Side-chain requirements of a nanobody against a Paracoccaceae DNA-binding protein

The target was a DNA-binding protein from Paracoccaceae, possibly a single domain of it. Its site combined helices and strands with a loop bearing acidic, aromatic and basic side chains.

Target sequence: MLLNLDEVLDHFAVQSVEGLRHDDLRKRLHVNSSTISLLLRTGIIASKRVRGPRTRYPQSRVSPQELDRFLARYLPLGLMAHALGTQAKHVAARLDKAEVWPIRLPEHCSKIYLHEEAAPIIAI

Starting nanobody sequence: EVQLVESGGGLVQAGGSLRLSCAASGRTSGIFAMGWFRQAPGKERTFVARIGLKKGVTYYADSVKGRFTISRDNAKNTVYLQMNSLKPEDTAIYYCAARDPGLDLFQPYYWGQGTQVTVSS

Modelled complex:
Amino acid sequence: MLLNLDEVLDHFAVQSVEGLRHDDLRKRLHVNSSTISLLLRTGIIASKRVRGPRTRYPQSRVSPQELDRFLARYLPLGLMAHALGTQAKHVAARLDKAEVWPIRLPEHCSKIYLHEEAAPIIAI
Amino acid sequence: EVQLVESGGGLVQAGGSLRLSCAASGRTSGIFAMGWFRQAPGKERTFVARIGLKKGVTYYADSVKGRFTISRDNAKNTVYLQMNSLKPEDTAIYYCAARDPGLDLFQPYYWGQGTQVTVSS
């Protein structure tokens, strides 16, 4: 089966125009799925529900601007570790040594820090 | 509930000094850090200084390093901000803030009411 170039380009355009999906957020933020679900459910990351091109059920979509607002206030541990090219436990230990602790989240969620507290310590 | 009450603000000439205090009361046992933010007219609230309550580790915004010192009285649940070599750009409302692990994602700080600091040239 040969893919039509126009169909491939339309697929990319739809993704970029409609905003970021749950899986896009998980990959970009380096947090687990439970954490993305919590952030969307609580409204910490503002979203709107849209029907995707391949599903009948509405799905959350997040604008790039809303993701930028989130990252201006919050820094996930996994994202910081990725940016520094190191393991999350090393970043967490560095922050703990500086008496910077994550915000309160359920134990099964990924760790998230306040940007203003963590960023100066890890210099990103 | 935690309440934070700031004091020590006022009017001072450039080059002068002020000492701000912030007393925490209520259910303070969970607080693990306290600090100061400031808000100049028409601008967003910005970080000034923080002190961890377990080890006493301090951190300062670049704009105040070497001029401001944060300290804590362990027995009184009170933090102080000694502000030396004040400049007109330090003019702002100074807010005390406290970090408590029981607060939610939307409101990770308790905030005080603010105290005005005005630095005249």
């Amino acid at each position: 089966m040969l893919l039509n170039l126009d169909e491939v380009l339309d697929h990319f355009a739809v993704q970029s125009v409609e905003g970021l999906r749950h899986d896009d957020l998980r990959k970009r933020l380096h947090v687990n799925s439970s954490t993305i679900s919590l952030l969307l459910r609580t409204g910490i990351i503002a979203s709107k529900r849209v029907r995707g091109p391949r599903t009948r059920y509405p799905q959350s979509r997040v604008s790039p601007q809303e993701l930028d607002r989130f990252l201006a206030r919050y820094l996930p541990l996994g994202l910081m570790a990725h940016a520094l090219g190191t393991q999350a436990k090393h970043v967490a230990a560095r922050l703990d040594k500086a008496e910077v602790w994550p915000i309160r989240l359920p134990e099964h969620c990924s760790k998230i820090y306040l940007h203003e507290e963590a960023a100066p310590i890890i210099a990103i | 509930e935690v309440q934070l009450v700031e004091s020590g603000g006022g009017l001072v000439q450039a080059g002068g000094s002020l000492r701000l205090s912030c007393a925490a009361s209520g259910r303070t046992s969970g607080i693990f850090a306290m600090g100061w933010f400031r808000q100049a007219p028409g601008k967003e609230r910005t970080f000034v200084a923080r002190i961890g309550l377990k080890k006493g580790v301090t951190y300062y915004a670049d704009s105040v390093k070497g001029r401001f010192t944060i300290s804590r009285d362990n027995a009184k649940n009170t933090v102080y901000l000694q502000m030396n070599s004040l400049k007109p750009e330090d003019t702002a409302i100074y807010y005390c803030a406290a970090r408590d692990p029981g607060l939610d994602l939307f409101q990770p700080y308790y905030w005080g009411q603010g105290t005005q600091v005005t630095v005249s040239s």

Residues are numbered sequentially along each chain, without an antibody numbering scheme. Nothing was tested experimentally; all structures and effects on binding were computed. Each variant was built on the best design so far, the baseline, and compared with it.

The first variant, with arginine in place of Lys55 in CDR2 and glutamate in place of Pro108 in CDR3, ranked higher. Arg55 kept the lysine's contacts with target Glu99 and added a salt bridge and a hydrogen bond to Asp96. Glu108 touched target Leu114, as proline had, and also paired with Arg73. Either new charge pair may have helped, and both substitutions entered the baseline.

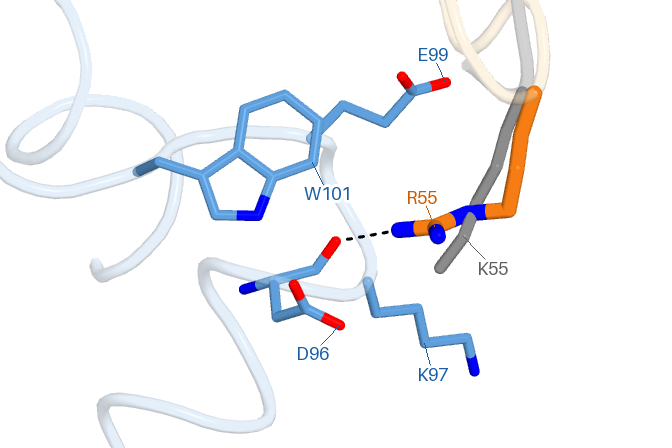
Arginine in place of Lys55 near target Asp96 and Glu99, with the old side chain gray, the new orange and target residues blue. The close-ups each come from a single predicted structure, whose polar contacts are dashed; some don't hold up in repeat predictions, and the text doesn't count them.

Phenylalanine in place of Leu103 and lysine in place of Tyr109, both in CDR3, ranked far lower. Leucine's backbone hydrogen bond to target Arg104 disappeared. Tyrosine had lain against target Leu114 and hydrogen-bonded to Glu116 and Glu117, whereas lysine found no stable partner, despite a charge suited to those glutamates.

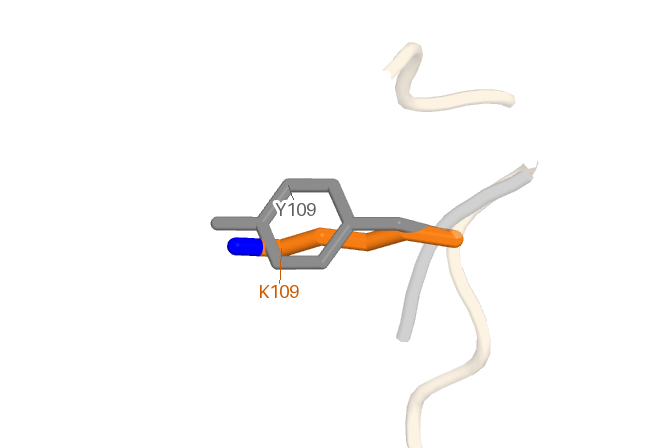
Lysine in place of Tyr109, with the old binder overlaid on the new pose and no target residue near enough to draw.

With glycine in place of Phe106 and arginine in place of Tyr109, the design ranked higher. Phenylalanine had covered a hydrophobic patch including target Leu38, Ile44 and Ile103. Glycine offered only a backbone hydrogen bond to Arg73, but the binder's Leu105 took up part of that patch. Arg109 formed salt bridges with target Glu116 and Glu117, perhaps because its broad guanidinium group can span two carboxylates. Both substitutions were carried forward.

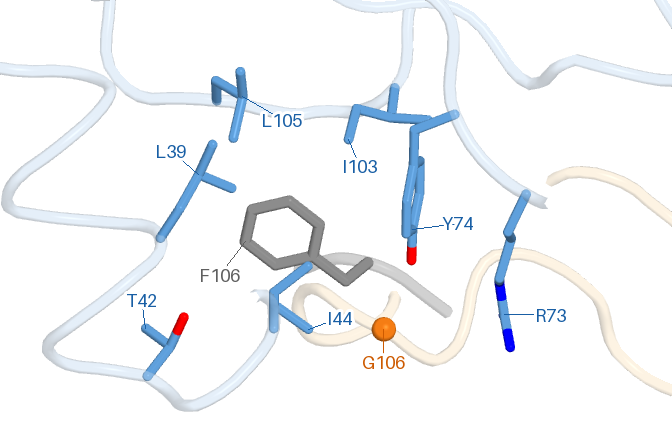
Glycine in place of Phe106, with target Ile44, Arg73, Tyr74 and Ile103.

Histidine in place of Gly56, with tyrosines in place of Pro101 and Glu108, ranked far lower. The variant could not be placed reliably on the target, leaving its contacts unknown. Tyrosine could not have reproduced the salt bridge from Glu108 to target Arg73, but any of the three bulkier residues might have interfered.

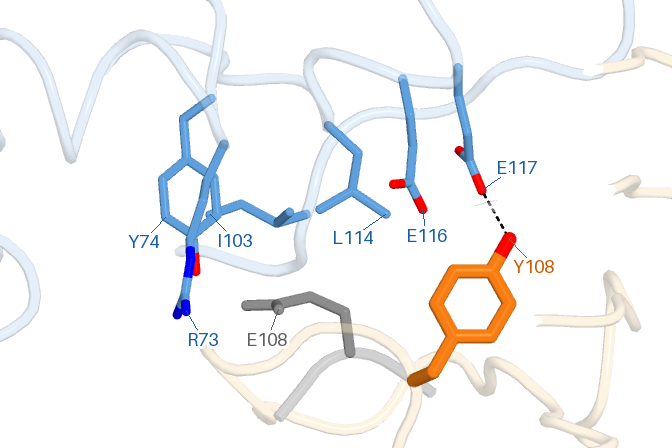
Tyrosine in place of Glu108, with target Arg73, Tyr74 and Leu114.

The rank was essentially unchanged by tyrosine in place of Phe32 in CDR1 and lysine in place of Pro101. Either aromatic ring rested on target Trp101. Lysine lost proline's backbone hydrogen bond to target Arg104, but the binder's Gly102 supplied one, possibly compensating. Neither substitution was kept.

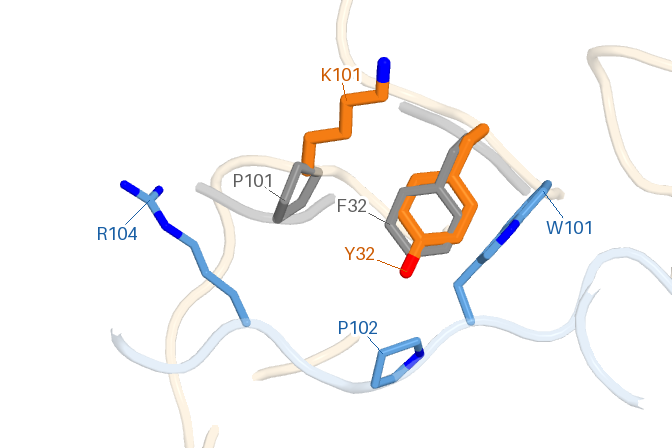
Tyrosine in place of Phe32 and lysine in place of Pro101, with target Trp101 and Arg104.

A variant with serine in place of Gly56, lysine in place of Pro101 and threonine in place of Asp104 ranked higher. Ser56 and Lys101 preserved backbone hydrogen bonds to target Glu99 and Arg104, respectively. Aspartate had made no lasting contact, whereas threonine hydrogen-bonded to the Arg104 backbone, and the binder's Leu105 and Gly106 engaged target Tyr74. The threonine bond plausibly steadied CDR3, although its effect was not isolated. All three joined the baseline.

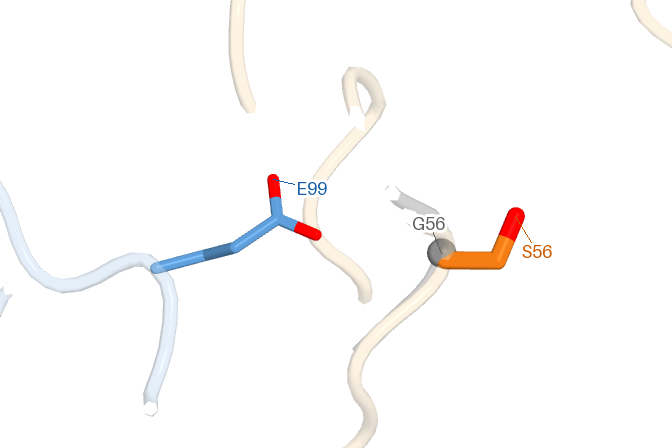
Serine in place of Gly56, beside target Glu99.

Tyrosine in place of Lys54 and isoleucine in place of Ser56 ranked lower. Both CDR2 positions retained their backbone hydrogen bonds to target Glu99, and tyrosine added packing on Trp101. The binder's Lys101 lost its bond to target Arg104, but the local contacts did not explain the decline.

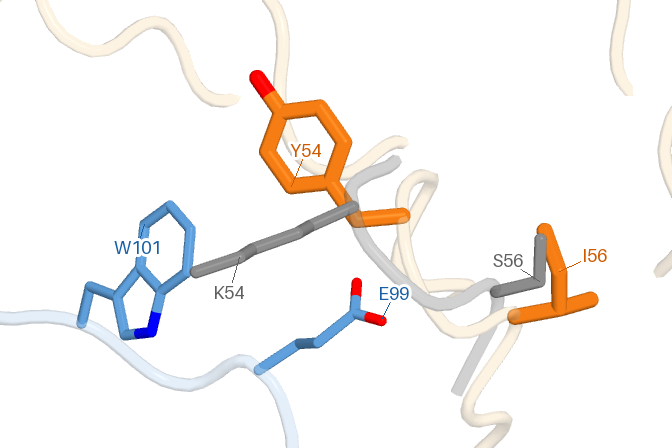
Tyrosine in place of Lys54 and isoleucine in place of Ser56, with target Glu99 and Trp101.

Valine in place of Glu108 and proline in place of Arg109 lowered the rank. Glutamate had paired with target Arg73, hydrogen-bonded to Tyr74 and packed on Ile103 and Leu114; valine merely grazed Arg73. Proline touched Leu114 but could not replace arginine's salt bridges to Glu116 and Glu117. The binder's Arg45 picked up Glu116, apparently too little to offset these losses.

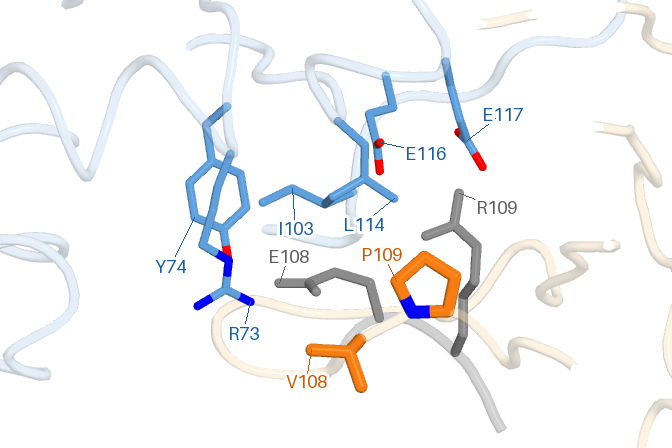
Valine in place of Glu108 and proline in place of Arg109, with target Arg73, Leu114, Glu116 and Glu117.

The design ranked far lower with glutamine in place of Val57 and lysine in place of Gly106, and no dependable binding mode emerged. Valine had packed on target Ala98 and Glu99, while glycine's backbone had bonded to Arg73 and Tyr74. A long, positive side chain near Arg73 may have been unfavorable, as may the loss of valine's compact nonpolar surface.

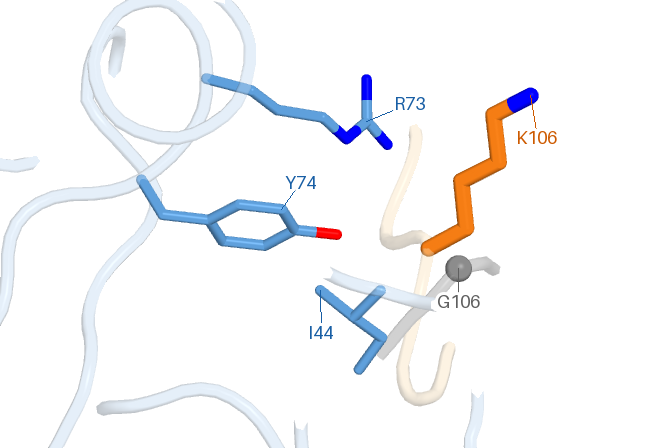
Lysine in place of Gly106, with target Ile44, Arg73 and Tyr74.

Leucine in place of Phe32, together with phenylalanine in place of the binder's Leu105, ranked lower. Leu32 still met target Trp101, though without an aromatic ring. Phe105 kept leucine's contacts with target Ile44, Tyr74, Ile103 and Leu105 and extended to Leu39 and Ile112, while the binder's Lys101 lost its bond to Arg104. Wider hydrophobic coverage thus did not ensure a higher rank.

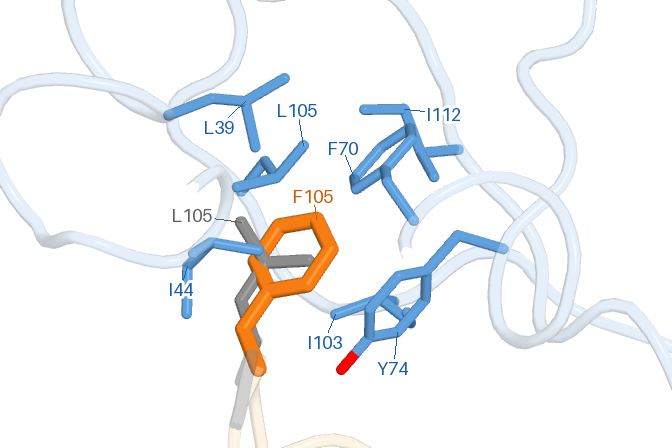
Phenylalanine in place of the binder's Leu105, with target Leu39, Ile44, Tyr74 and Ile112.

Combining leucine in place of Phe32, aspartate in place of Arg55 and leucine in place of Gly106 gave a far lower rank. The complex was too uncertain for contacts to be read. Aspartate may have been repelled by target Asp96 and Glu99, which arginine had engaged, and Leu106 may have disturbed the close backbone approach to Arg73 and Tyr74.

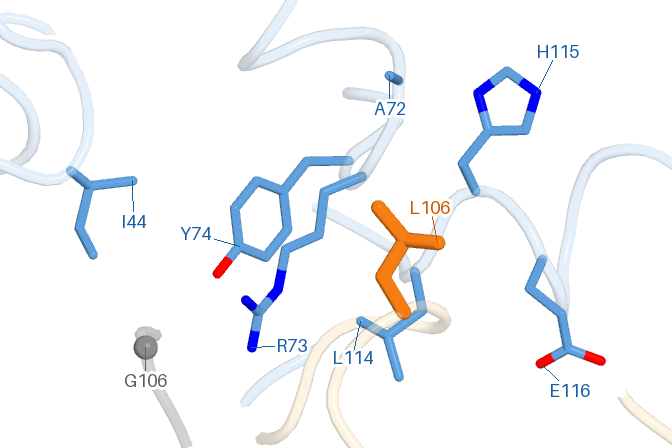
Leucine in place of Gly106, overlaid on the earlier design's pose, with target Ile44, Arg73 and Tyr74.

Leucine in place of Phe32, with alanines in place of Gly52 and Ser56, ranked far lower. Leu32 remained on target Trp101. Ala52 pressed against target Glu99, which glycine had only brushed, and the backbone hydrogen bonds from binder positions 54, 56 and 57 to that glutamate vanished. The added methyl group may have displaced Glu99 from the CDR2 loop, though it was never tested alone.

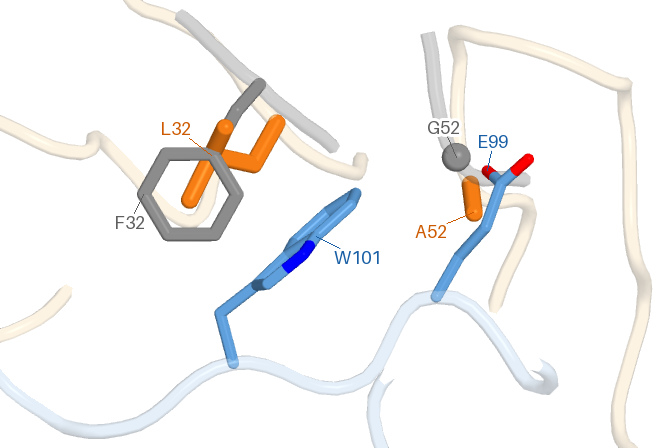
Leucine in place of Phe32 and alanine in place of Gly52, with target Glu99 and Trp101.

A lower rank followed from asparagine in place of Phe32 and serine in place of Val57. Asparagine still touched target Trp101, and serine added a hydrogen bond to Glu99 but lost valine's packing on Ala98. Smaller polar groups probably covered these surfaces less well.

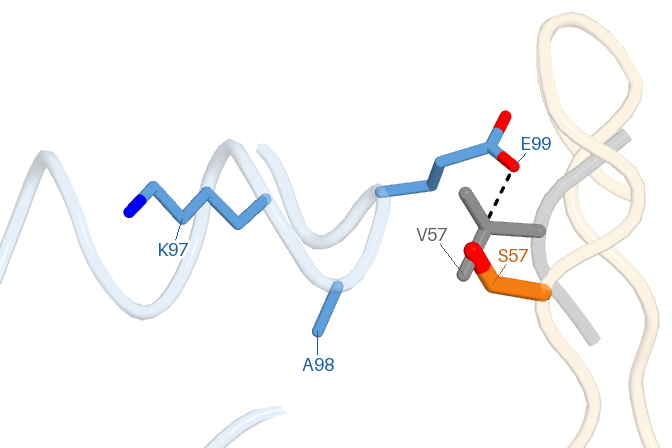
Serine in place of Val57, with target Ala98 and Glu99.

Leucine in place of Arg50 and arginine in place of Val57 ranked far lower. Leucine kept contact with target Glu117 but forfeited the salt bridge to Glu116. Arg57 reproduced valine's contacts without pairing with Glu99, and the binder's Tyr59 left target Pro120. Putting a nonpolar residue beside two glutamates was a likely cost.

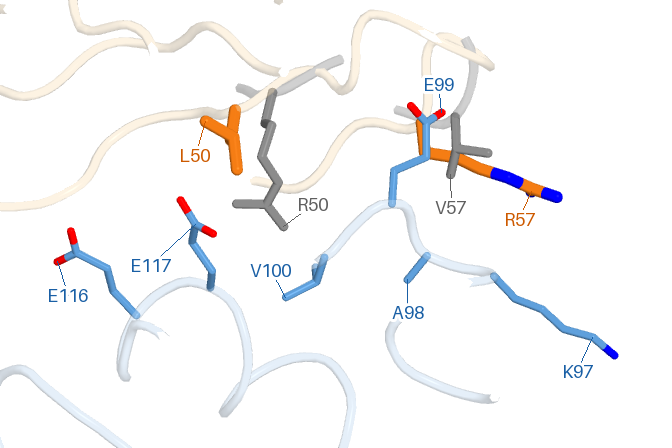
Leucine in place of Arg50 and arginine in place of Val57, with target Ala98, Glu99, Glu116 and Glu117.

Valine in place of Lys54 and glutamine in place of Lys101 ranked about level with the baseline. Valine kept the backbone bond to target Glu99 and added contact with Trp101, while glutamine lost the backbone bond to Arg104. Neither lysine seemed essential, but the baseline was retained.

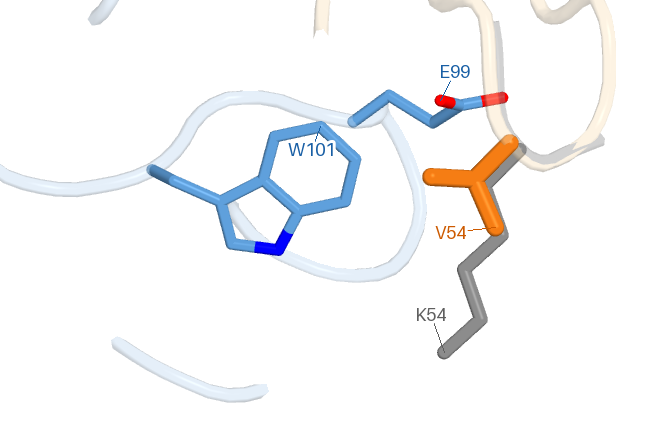
Valine in place of Lys54, with target Glu99 and Trp101.

With tyrosine in place of Lys101, serine in place of Gly106 and phenylalanine in place of Arg109, the variant ranked far lower. Its position on the target was unresolved. Phenylalanine could not have sustained arginine's salt bridges to target Glu116 and Glu117, and the other substitutions may have upset backbone bonds to Arg104, Arg73 and Tyr74.

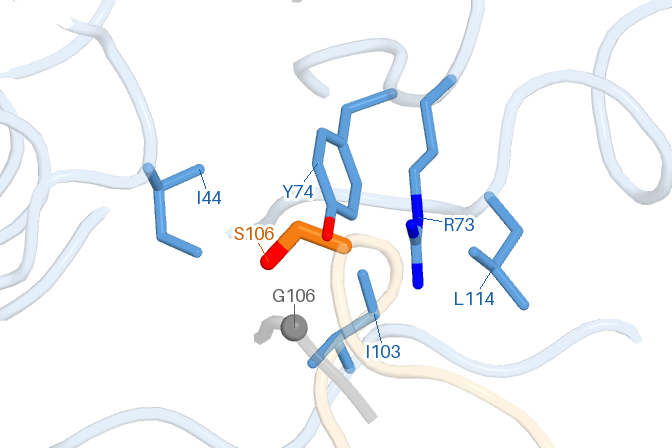
Serine in place of Gly106, overlaid on the earlier design's pose, with target Ile44, Arg73 and Tyr74.

Glutamine in place of Ser56 and lysine in place of Arg99 in CDR3 ranked lower. Glutamine maintained the backbone bond to target Glu99. Lysine kept the salt bridge to Glu117 but lost arginine's packing on Leu114, suggesting that shape mattered here as well as charge.

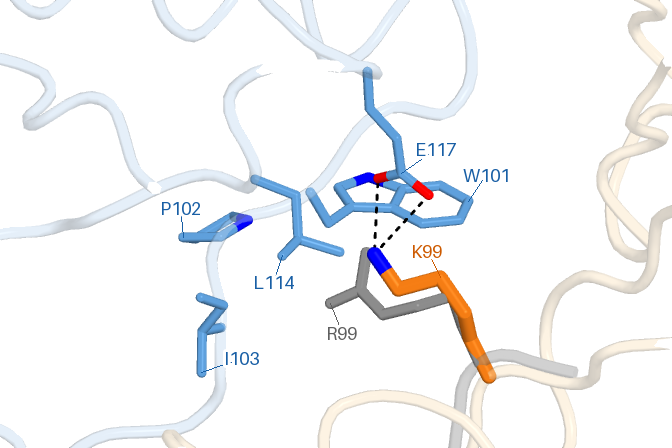
Lysine in place of Arg99, with target Leu114 and Glu117.

The best design overall was the sixth variant, carrying Arg55, Ser56, Lys101, Thr104, Gly106, Glu108 and Arg109. It ranked far higher than the starting nanobody, and its interface was predicted with confidence.

Final sequence: EVQLVESGGGLVQAGGSLRLSCAASGRTSGIFAMGWFRQAPGKERTFVARIGLKRSVTYYADSVKGRFTISRDNAKNTVYLQMNSLKPEDTAIYYCAARDKGLTLGQERYWGQGTQVTVSS

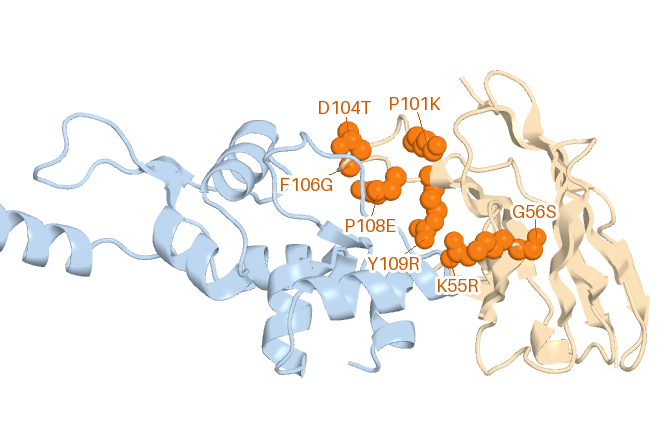
The final complex, with the target pale blue, the binder pale orange and side chains differing from the start as orange spheres.

Although substitutions were always tested in groups, the predictions favored a consistent pattern of charge: binder arginines at 50, 99 and 109 facing target Glu116 and Glu117, Arg55 near Asp96, and Glu108 opposite Arg73. They also favored a CDR2 backbone wrapped around target Glu99, with glycine at 52 and a small residue such as serine at 56. In CDR3, Thr104 bonded to the target's Arg104 backbone, and Gly106 approached Arg73 and Tyr74.

The preferred packing came from an aromatic residue at binder position 32 on target Trp101, Val57 on Ala98, Tyr59 on Pro120 and Ile121, and Leu105 on the patch around Ile44 and Tyr74. Binder positions 54 and 101 tolerated some change. The predictions argued against removing the charge pairs, adding bulk at 52, restoring a side chain at 106 once glycine was established, or putting polar residues at 57.